Biochemist: The target is a DUF2203 domain-containing protein: MADSAAADKKRFTYDEAVRLLPEVRRITDAAYRAVDSASAEASTTEQAQAQVEALVTRWAQDVMALGLEVKGLWLVDFDSGSGYYCWQYPEEGLQFFHTYEEGFRGRTRIH

The starting antibody Fv, numbered sequentially along each chain, is: VH: EVQLQQSGPELVKPGASVKISCKASGYLQYFPVTNWMKQSPEKSLEWIGEINVRRGITTDNQKFKAKATLTVDKSSSTAYMQLKSLTSEDSAVYYCARDLGFYWGQGTSVTVSS VL: DIVLTQSPASLAVSLGQRATISCRASESVTDGDQSYLQWYQQKPGQPPKVLIYAASKLASGVPARFSGSGSGTDFSLNIHPVEEDDIAMYFCQQGFHGEVTFGGGTKLEIK

In silico complex, binder last:
Amino acid sequence: MADSAAADKKRFTYDEAVRLLPEVRRITDAAYRAVDSASAEASTTEQAQAQVEALVTRWAQDVMALGLEVKGLWLVDFDSGSGYYCWQYPEEGLQFFHTYEEGFRGRTRIH
Amino acid sequence: EVQLQQSGPELVKPGASVKISCKASGYLQYFPVTNWMKQSPEKSLEWIGEINVRRGITTDNQKFKAKATLTVDKSSSTAYMQLKSLTSEDSAVYYCARDLGFYWGQGTSVTVSS
Amino acid sequence: DIVLTQSPASLAVSLGQRATISCRASESVTDGDQSYLQWYQQKPGQPPKVLIYAASKLASGVPARFSGSGSGTDFSLNIHPVEEDDIAMYFCQQGFHGEVTFGGGTKLEIK
Repeated sequence: MADSAAADKKRFTYDEAVRLLPEVRRITDAAYRAVDSASAEASTTEQAQAQVEALVTRWAQDVMALGLEVKGLWLVDFDSGSGYYCWQYPEEGLQFFHTYEEGFRGRTRIH
Repeated sequence: EVQLQQSGPELVKPGASVKISCKASGYLQYFPVTNWMKQSPEKSLEWIGEINVRRGITTDNQKFKAKATLTVDKSSSTAYMQLKSLTSEDSAVYYCARDLGFYWGQGTSVTVSS
Repeated sequence: DIVLTQSPASLAVSLGQRATISCRASESVTDGDQSYLQWYQQKPGQPPKVLIYAASKLASGVPARFSGSGSGTDFSLNIHPVEEDDIAMYFCQQGFHGEVTFGGGTKLEIK
């Protein structure tokens, strides 16, 4: 069951990433709201932490199953082959790019 | 538990090398970008660089390029930082962090003594 | 490198009063309305903890008595009202264009 890491590389054109973004946004919005509800409804701090951990884990796994990378909580990267198209919930669209070297903090607007 | 666990403190002689580890647990293992920071005894913080533990790609602060080497074990989501040719100027606490600085390891104290 | 200059280096404030910490950048760290500036609190023997991100957004679990403001090169952290738990070091940090620098820190004490 061990696949080569090189055999499963996902790379996206801008158009492909834009097409996938609605699904990424839907998954992320659902997870964001579930985490907010779990925090508000938990009867103990330990219960809240356990529920949040499970929800964030599932979100990260769901995003990665689409061939994407997570950079942090609610932060998703689409590998273009020369850098990343990056999206941070709840941004309206896919408006930012950064090189592999610059990272999220060095992202610039796509014009 | 959700945390970044760093290797323990190091007491070493000048000219030696050390290798510090940083292992993610919980959902932090899905956030592959690990930053490294140095905090000197005078409480200054300096960024050393970052490494993506899944891809192995680094971005280094030029100031530390000859001093620090960042590596990964992709299978364990563990980042490493090796410090070479240690001097008393390298005595500091070293931190790893993920999620744009929202999660930090507990720190690793390195003391270089003659 | 973008140099961050914090002032004051040390600040003593009475309980219940306002503490204001300044961070000035040698170059702008703002692109449009996005500011790449964070504020951290660090207590003795502990790693830094994010208080404010994107110059003005409160990190999860941080009390509302912390606030951030500013853009471009001039930023401020405000604590009001100051409580005993706020005795700590405070740092600003920027990550504009993929490189990270920190301010020199400000020690907050209760007088």

Structural biologist: Every structure and binding outcome here is a computed prediction, not a measurement.

Biochemist: With H: and L: marking the heavy and light chains, and target residues unprefixed, would H:F31L + H:D99E + L:G98P + L:V100G improve the binder?

Structural biologist: Probably not; it looks far worse. Originally, H:F31 lies against V70 through L73, H:D99 hydrogen-bonds to the L73 backbone, and L:V100 meets R105. The mutant has no reliable pose, and no single mutation can be blamed.

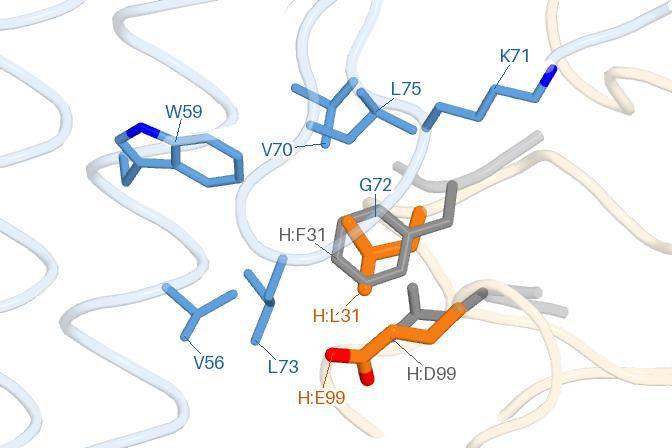
H:F31L + H:D99E near V70 through L73, with old side chains gray, new ones orange and target residues blue. Only one of the repeated predictions is pictured each time, with dashes for its possible hydrogen bonds; the text goes by what most predictions agree on, which may be fewer bonds.

Biochemist: Would H:Y30H hurt the binder's grip?

Structural biologist: Yes, predicted binding weakens greatly. The tyrosine rests on helical T57, A60 and M64 and hydrogen-bonds to Q61. Histidine gives no dependable pose, perhaps because its smaller, more polar ring covers that patch poorly.

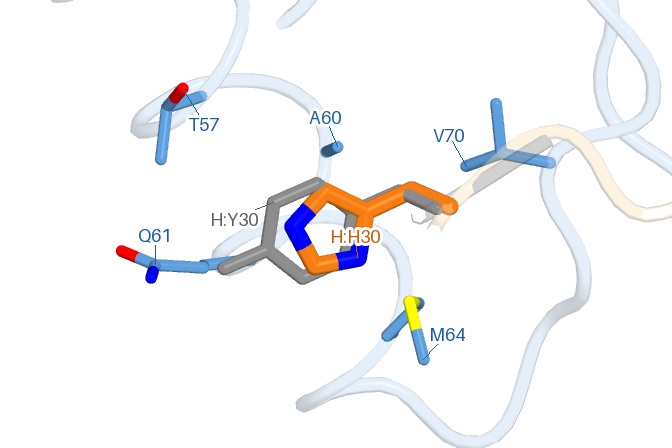
H:Y30H beside T57, A60, Q61 and M64.

Biochemist: Is H:F31I + L:F96D + L:H97E + L:G98K likely to hurt the interaction?

Structural biologist: No, it probably stays about the same, so the working design stands. The pose shifts, and H:I31 keeps V70 through G72 but loses L73. L:E97 trades a backbone hydrogen bond with R105 for a salt bridge to K71, while L:D96 bonds to the F104 and R105 backbone and L:K98 to that of E101. Gains and losses may cancel.

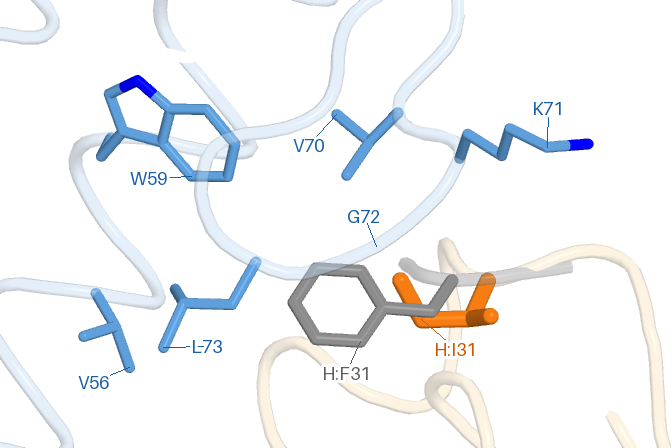
H:F31I beside V70, K71, G72 and L73.

Biochemist: Does H:G26R + H:I57R + H:T59K + L:F96N reduce affinity?

Structural biologist: Yes, predicted affinity falls sharply. H:I57 normally touches Y100, and H:T59 hydrogen-bonds to the E101 backbone. Long, positive side chains may fit badly there, but the mutant's placement is too uncertain to tell.

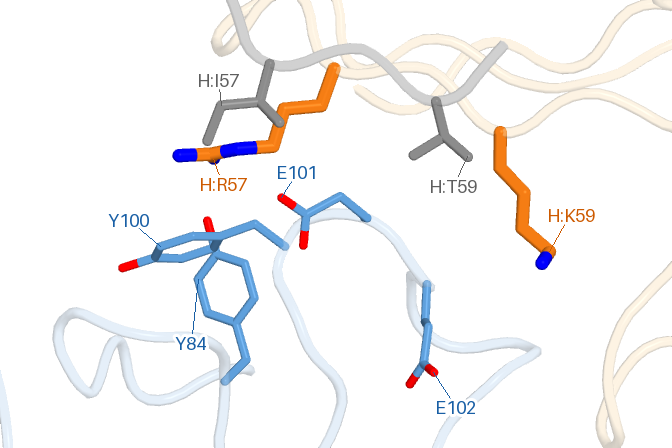
H:I57R + H:T59K near Y100 and E101.

Biochemist: Is H:I57L worse at binding than the working design?

Structural biologist: No, it is predicted to be equivalent, and is not kept. Leucine rests on Y100 as isoleucine does, consistent with their similar size and hydrophobicity.

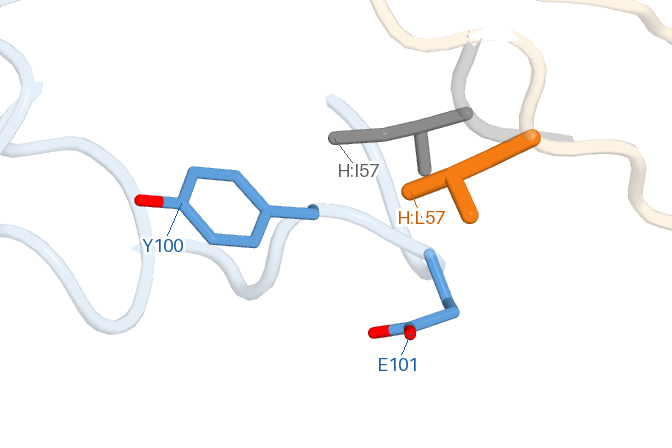
H:I57L beside Y100 and E101.

Biochemist: Would H:Y30I + H:F31Y + H:R54M + H:R55G make the binder better?

Structural biologist: Probably not; it looks much worse, with no trustworthy pose. Both aromatic contacts change, and glycine cannot reproduce H:R55's salt bridges to E69 and D79 or its hydrogen bond to Y84.

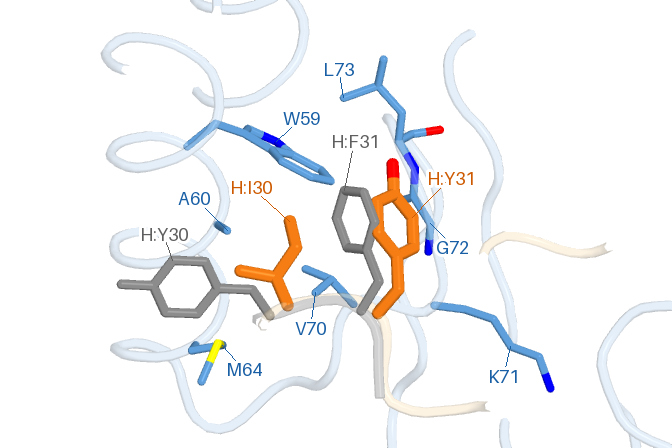
H:Y30I + H:F31Y, overlaid on the working design's pose, near A60, M64 and V70.

Biochemist: Would H:Y30V loosen the grip?

Structural biologist: Yes, modelled binding is far weaker, and the pose is uncertain. Valine is probably too short to span T57, A60 and M64, so hydrophobicity alone seems insufficient.

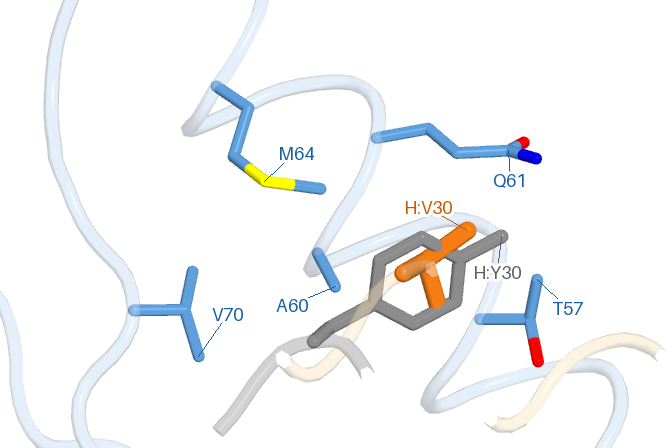
H:Y30V beside T57, A60 and M64.

Biochemist: Is H:F31Y + H:D99Y + L:F96Y + L:G98S likely to harm the interaction?

Structural biologist: Yes, it likely suffers badly. H:F31 and H:D99 both lie against G72, where added bulk could crowd the target backbone, though there is no firm pose to confirm that.

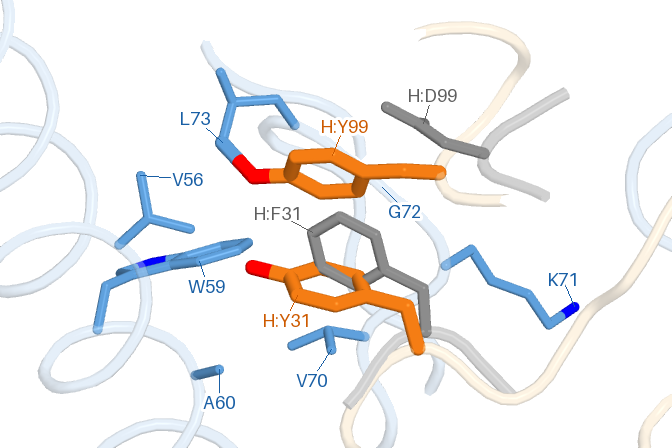
H:F31Y + H:D99Y around G72 and L73.

Biochemist: Does H:F31M + H:D99W + L:Q34Y + L:F96Q lower affinity?

Structural biologist: Yes, computed affinity decreases, and the new contacts are unclear. Both light-chain positions only graze the target beforehand, so disturbing the heavy-chain packing and hydrogen bond at L73 is a plausible cause.

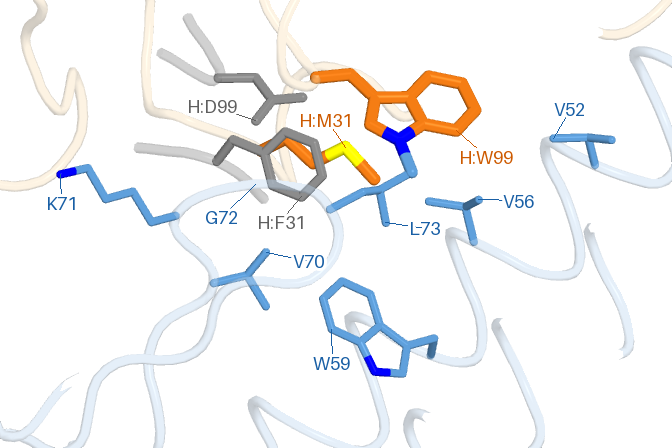
H:F31M + H:D99W near V56, G72 and L73.

Biochemist: Is H:Y27R a poorer binder than the working design?

Structural biologist: Yes, it is predicted to be worse. Tyrosine lies on E53 and V56. Arginine could in principle pair with E53, yet gives no convincing pose, suggesting that packing matters more here than charge.

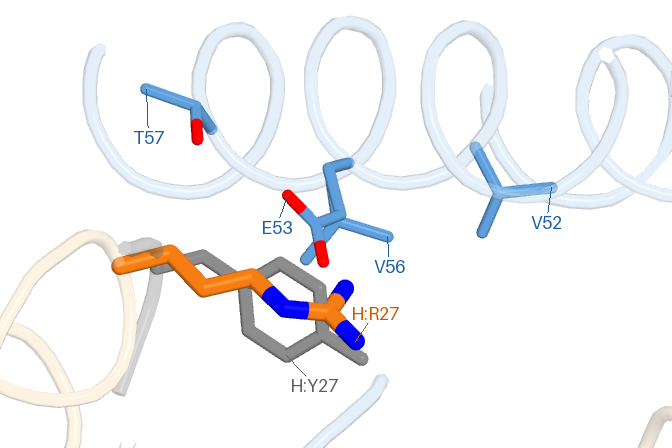
H:Y27R beside E53 and V56.

Biochemist: Would H:Y30I + H:I57K + H:D99Y + H:L100Y improve things?

Structural biologist: Probably not; it looks far worse and cannot be reliably placed. It replaces the sensitive H:Y30 along with residues contacting Y100, L73, F104 and R105, so several losses may add up.

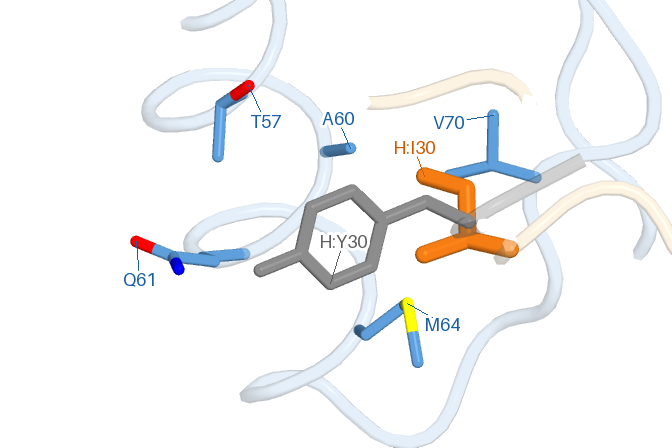
H:Y30I beside T57, A60 and M64.

Biochemist: Would L:G95D weaken the grip?

Structural biologist: No, predicted binding improves, and this becomes the working design. Glycine only brushes R105, whereas aspartate packs against it, and H:N35 gains a hydrogen bond to R105. The negative charge may help position that arginine.

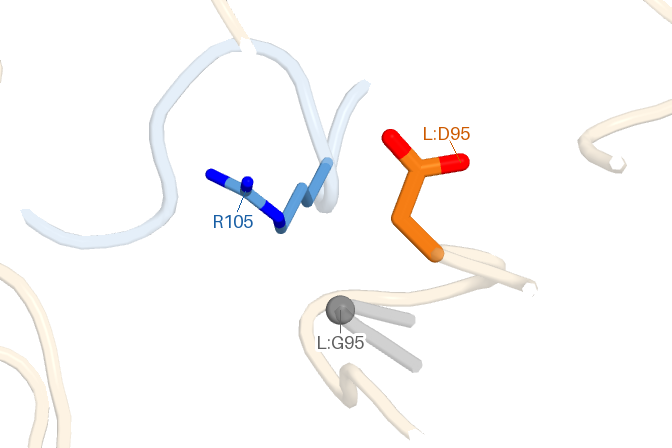
L:G95D beside R105.

Biochemist: Is H:F31Y + H:R55K + L:G32E + L:Y36F likely to damage the interaction?

Structural biologist: Yes, probably severely, and no clear pose emerges. Phenylalanine lacks the hydroxyl of L:Y36, which now hydrogen-bonds to R107, and lysine may not match H:R55's reach across E69, D79 and Y84. Conservative mutations can still disrupt specific contacts.

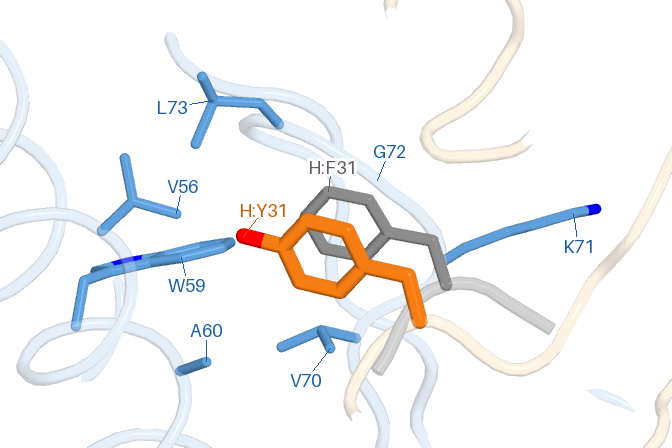
H:F31Y near W59, V70 and L73.

Biochemist: Does H:Y30M + H:R55S + H:T59S + L:D95G reduce affinity?

Structural biologist: Yes, expected affinity drops steeply, leaving the pose in doubt. The mutant gives up the tyrosine on the helix, the arginine bridging E69 and D79, and the new aspartate against R105. Any of these could contribute.

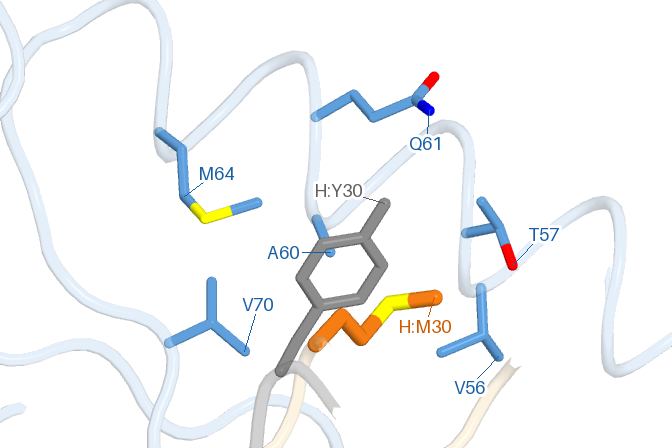
H:Y30M beside T57, A60 and M64.

Biochemist: Is H:F102G worse at binding than the working design?

Structural biologist: No, it is predicted to be better, and is carried forward. Neither residue touches the target consistently, so the contacts do not explain the gain.

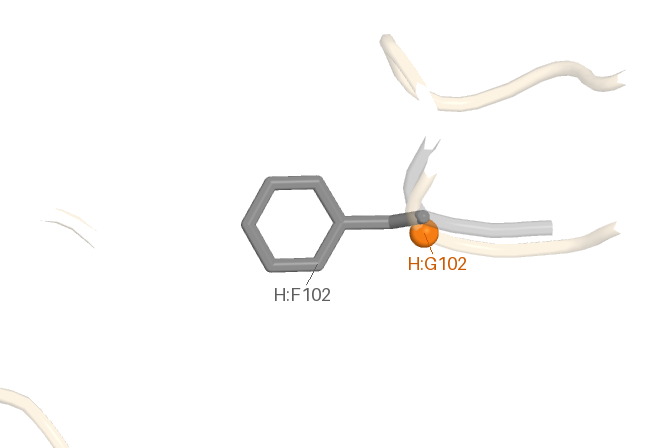
H:F102G, with no target residue close enough to draw.

Biochemist: Would H:I57S make the binder better?

Structural biologist: Probably not; it looks unchanged, so isoleucine stays. Packing against Y100 and E101 dwindles to a slight touch on Y100, suggesting that it contributes little.

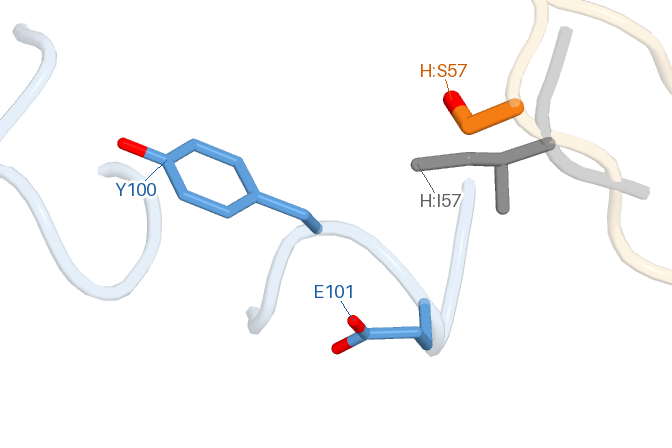
H:I57S beside Y100 and E101.

Biochemist: Would H:Y27I + H:R55W + L:Y36T + L:V100Y hurt the grip?

Structural biologist: Yes, modelled binding weakens greatly. H:W55 touches K9 and hydrogen-bonds to E69, but the salt bridges from H:R55 and H:R54 disappear, and L:T36 loses F104 and R107. H:I27 retains its packing and L:Y100 adds a hydrogen bond to R105, apparently without compensating.

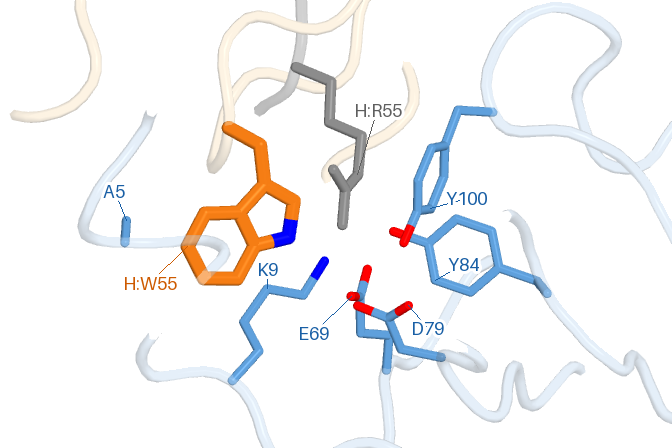
H:R55W among K9, E69, D79 and Y84.

Biochemist: Is H:V33D + H:G101I + L:F96Y + L:G98Y likely to hurt the interaction?

Structural biologist: No, it is predicted to help, and all four are kept. L:Y98 trades a backbone hydrogen bond with R105 for packing and a hydrogen bond with E102; the other three make little or no contact. Elsewhere, L:Y53 gains a hydrogen bond to the Y89 backbone and L:S60 one to W74, while H:T59 loses its bond to E101. No mutation earns the credit alone.

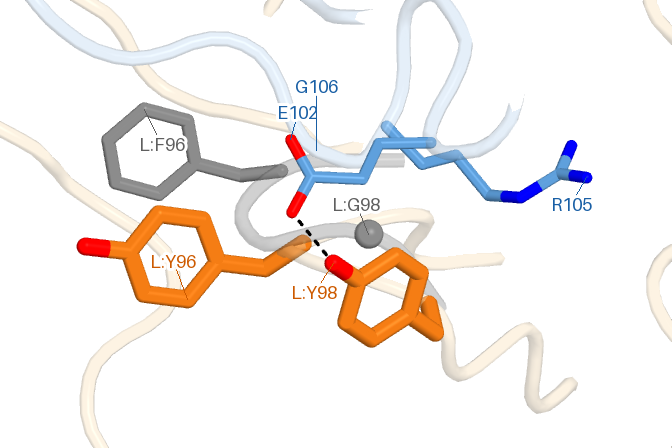
L:G98Y + L:F96Y near E102, R105 and G106.

Biochemist: Which design is best overall?

Structural biologist: The one carrying H:V33D + H:G101I + H:F102G + L:G95D + L:F96Y + L:G98Y, predicted to bind far better than the start: VH: EVQLQQSGPELVKPGASVKISCKASGYLQYFPDTNWMKQSPEKSLEWIGEINVRRGITTDNQKFKAKATLTVDKSSSTAYMQLKSLTSEDSAVYYCARDLIGYWGQGTSVTVSS VL: DIVLTQSPASLAVSLGQRATISCRASESVTDGDQSYLQWYQQKPGQPPKVLIYAASKLASGVPARFSGSGSGTDFSLNIHPVEEDDIAMYFCQQDYHYEVTFGGGTKLEIK

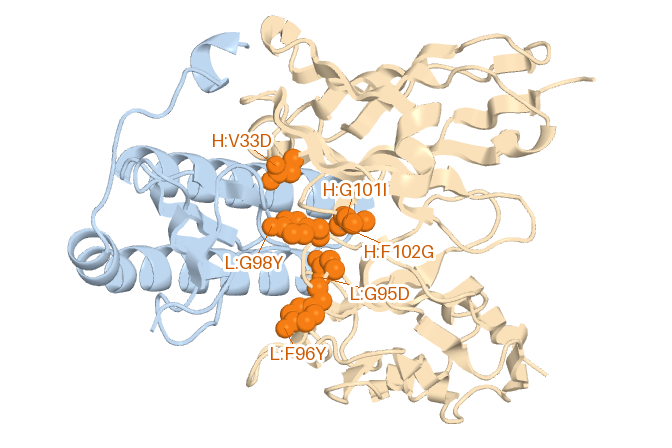
The final complex, with the target pale blue, the binder pale orange and mutated side chains as orange spheres.

Biochemist: What does this target want from a binder?

Structural biologist: The predictions favor tyrosines at H:27 and H:30 along the target helix, aspartate at L:95 against R105, and glycine over phenylalanine at H:102, each supported by a single mutation. Less directly, they favor hydrophobic H:F31 and compact H:D99 around G72 and L73, arginines at H:54 and H:55 near E69 and Y84, and tyrosines at L:36 and L:98 for R107 and E102. The final model also pairs acidic H:E50 with R105, and L:D31 and L:D33 with R109.

H:57 tolerates leucine or serine. The predictions disfavor smaller residues at H:30, arginine at H:27, and combinations that replace H:R55 or H:D99.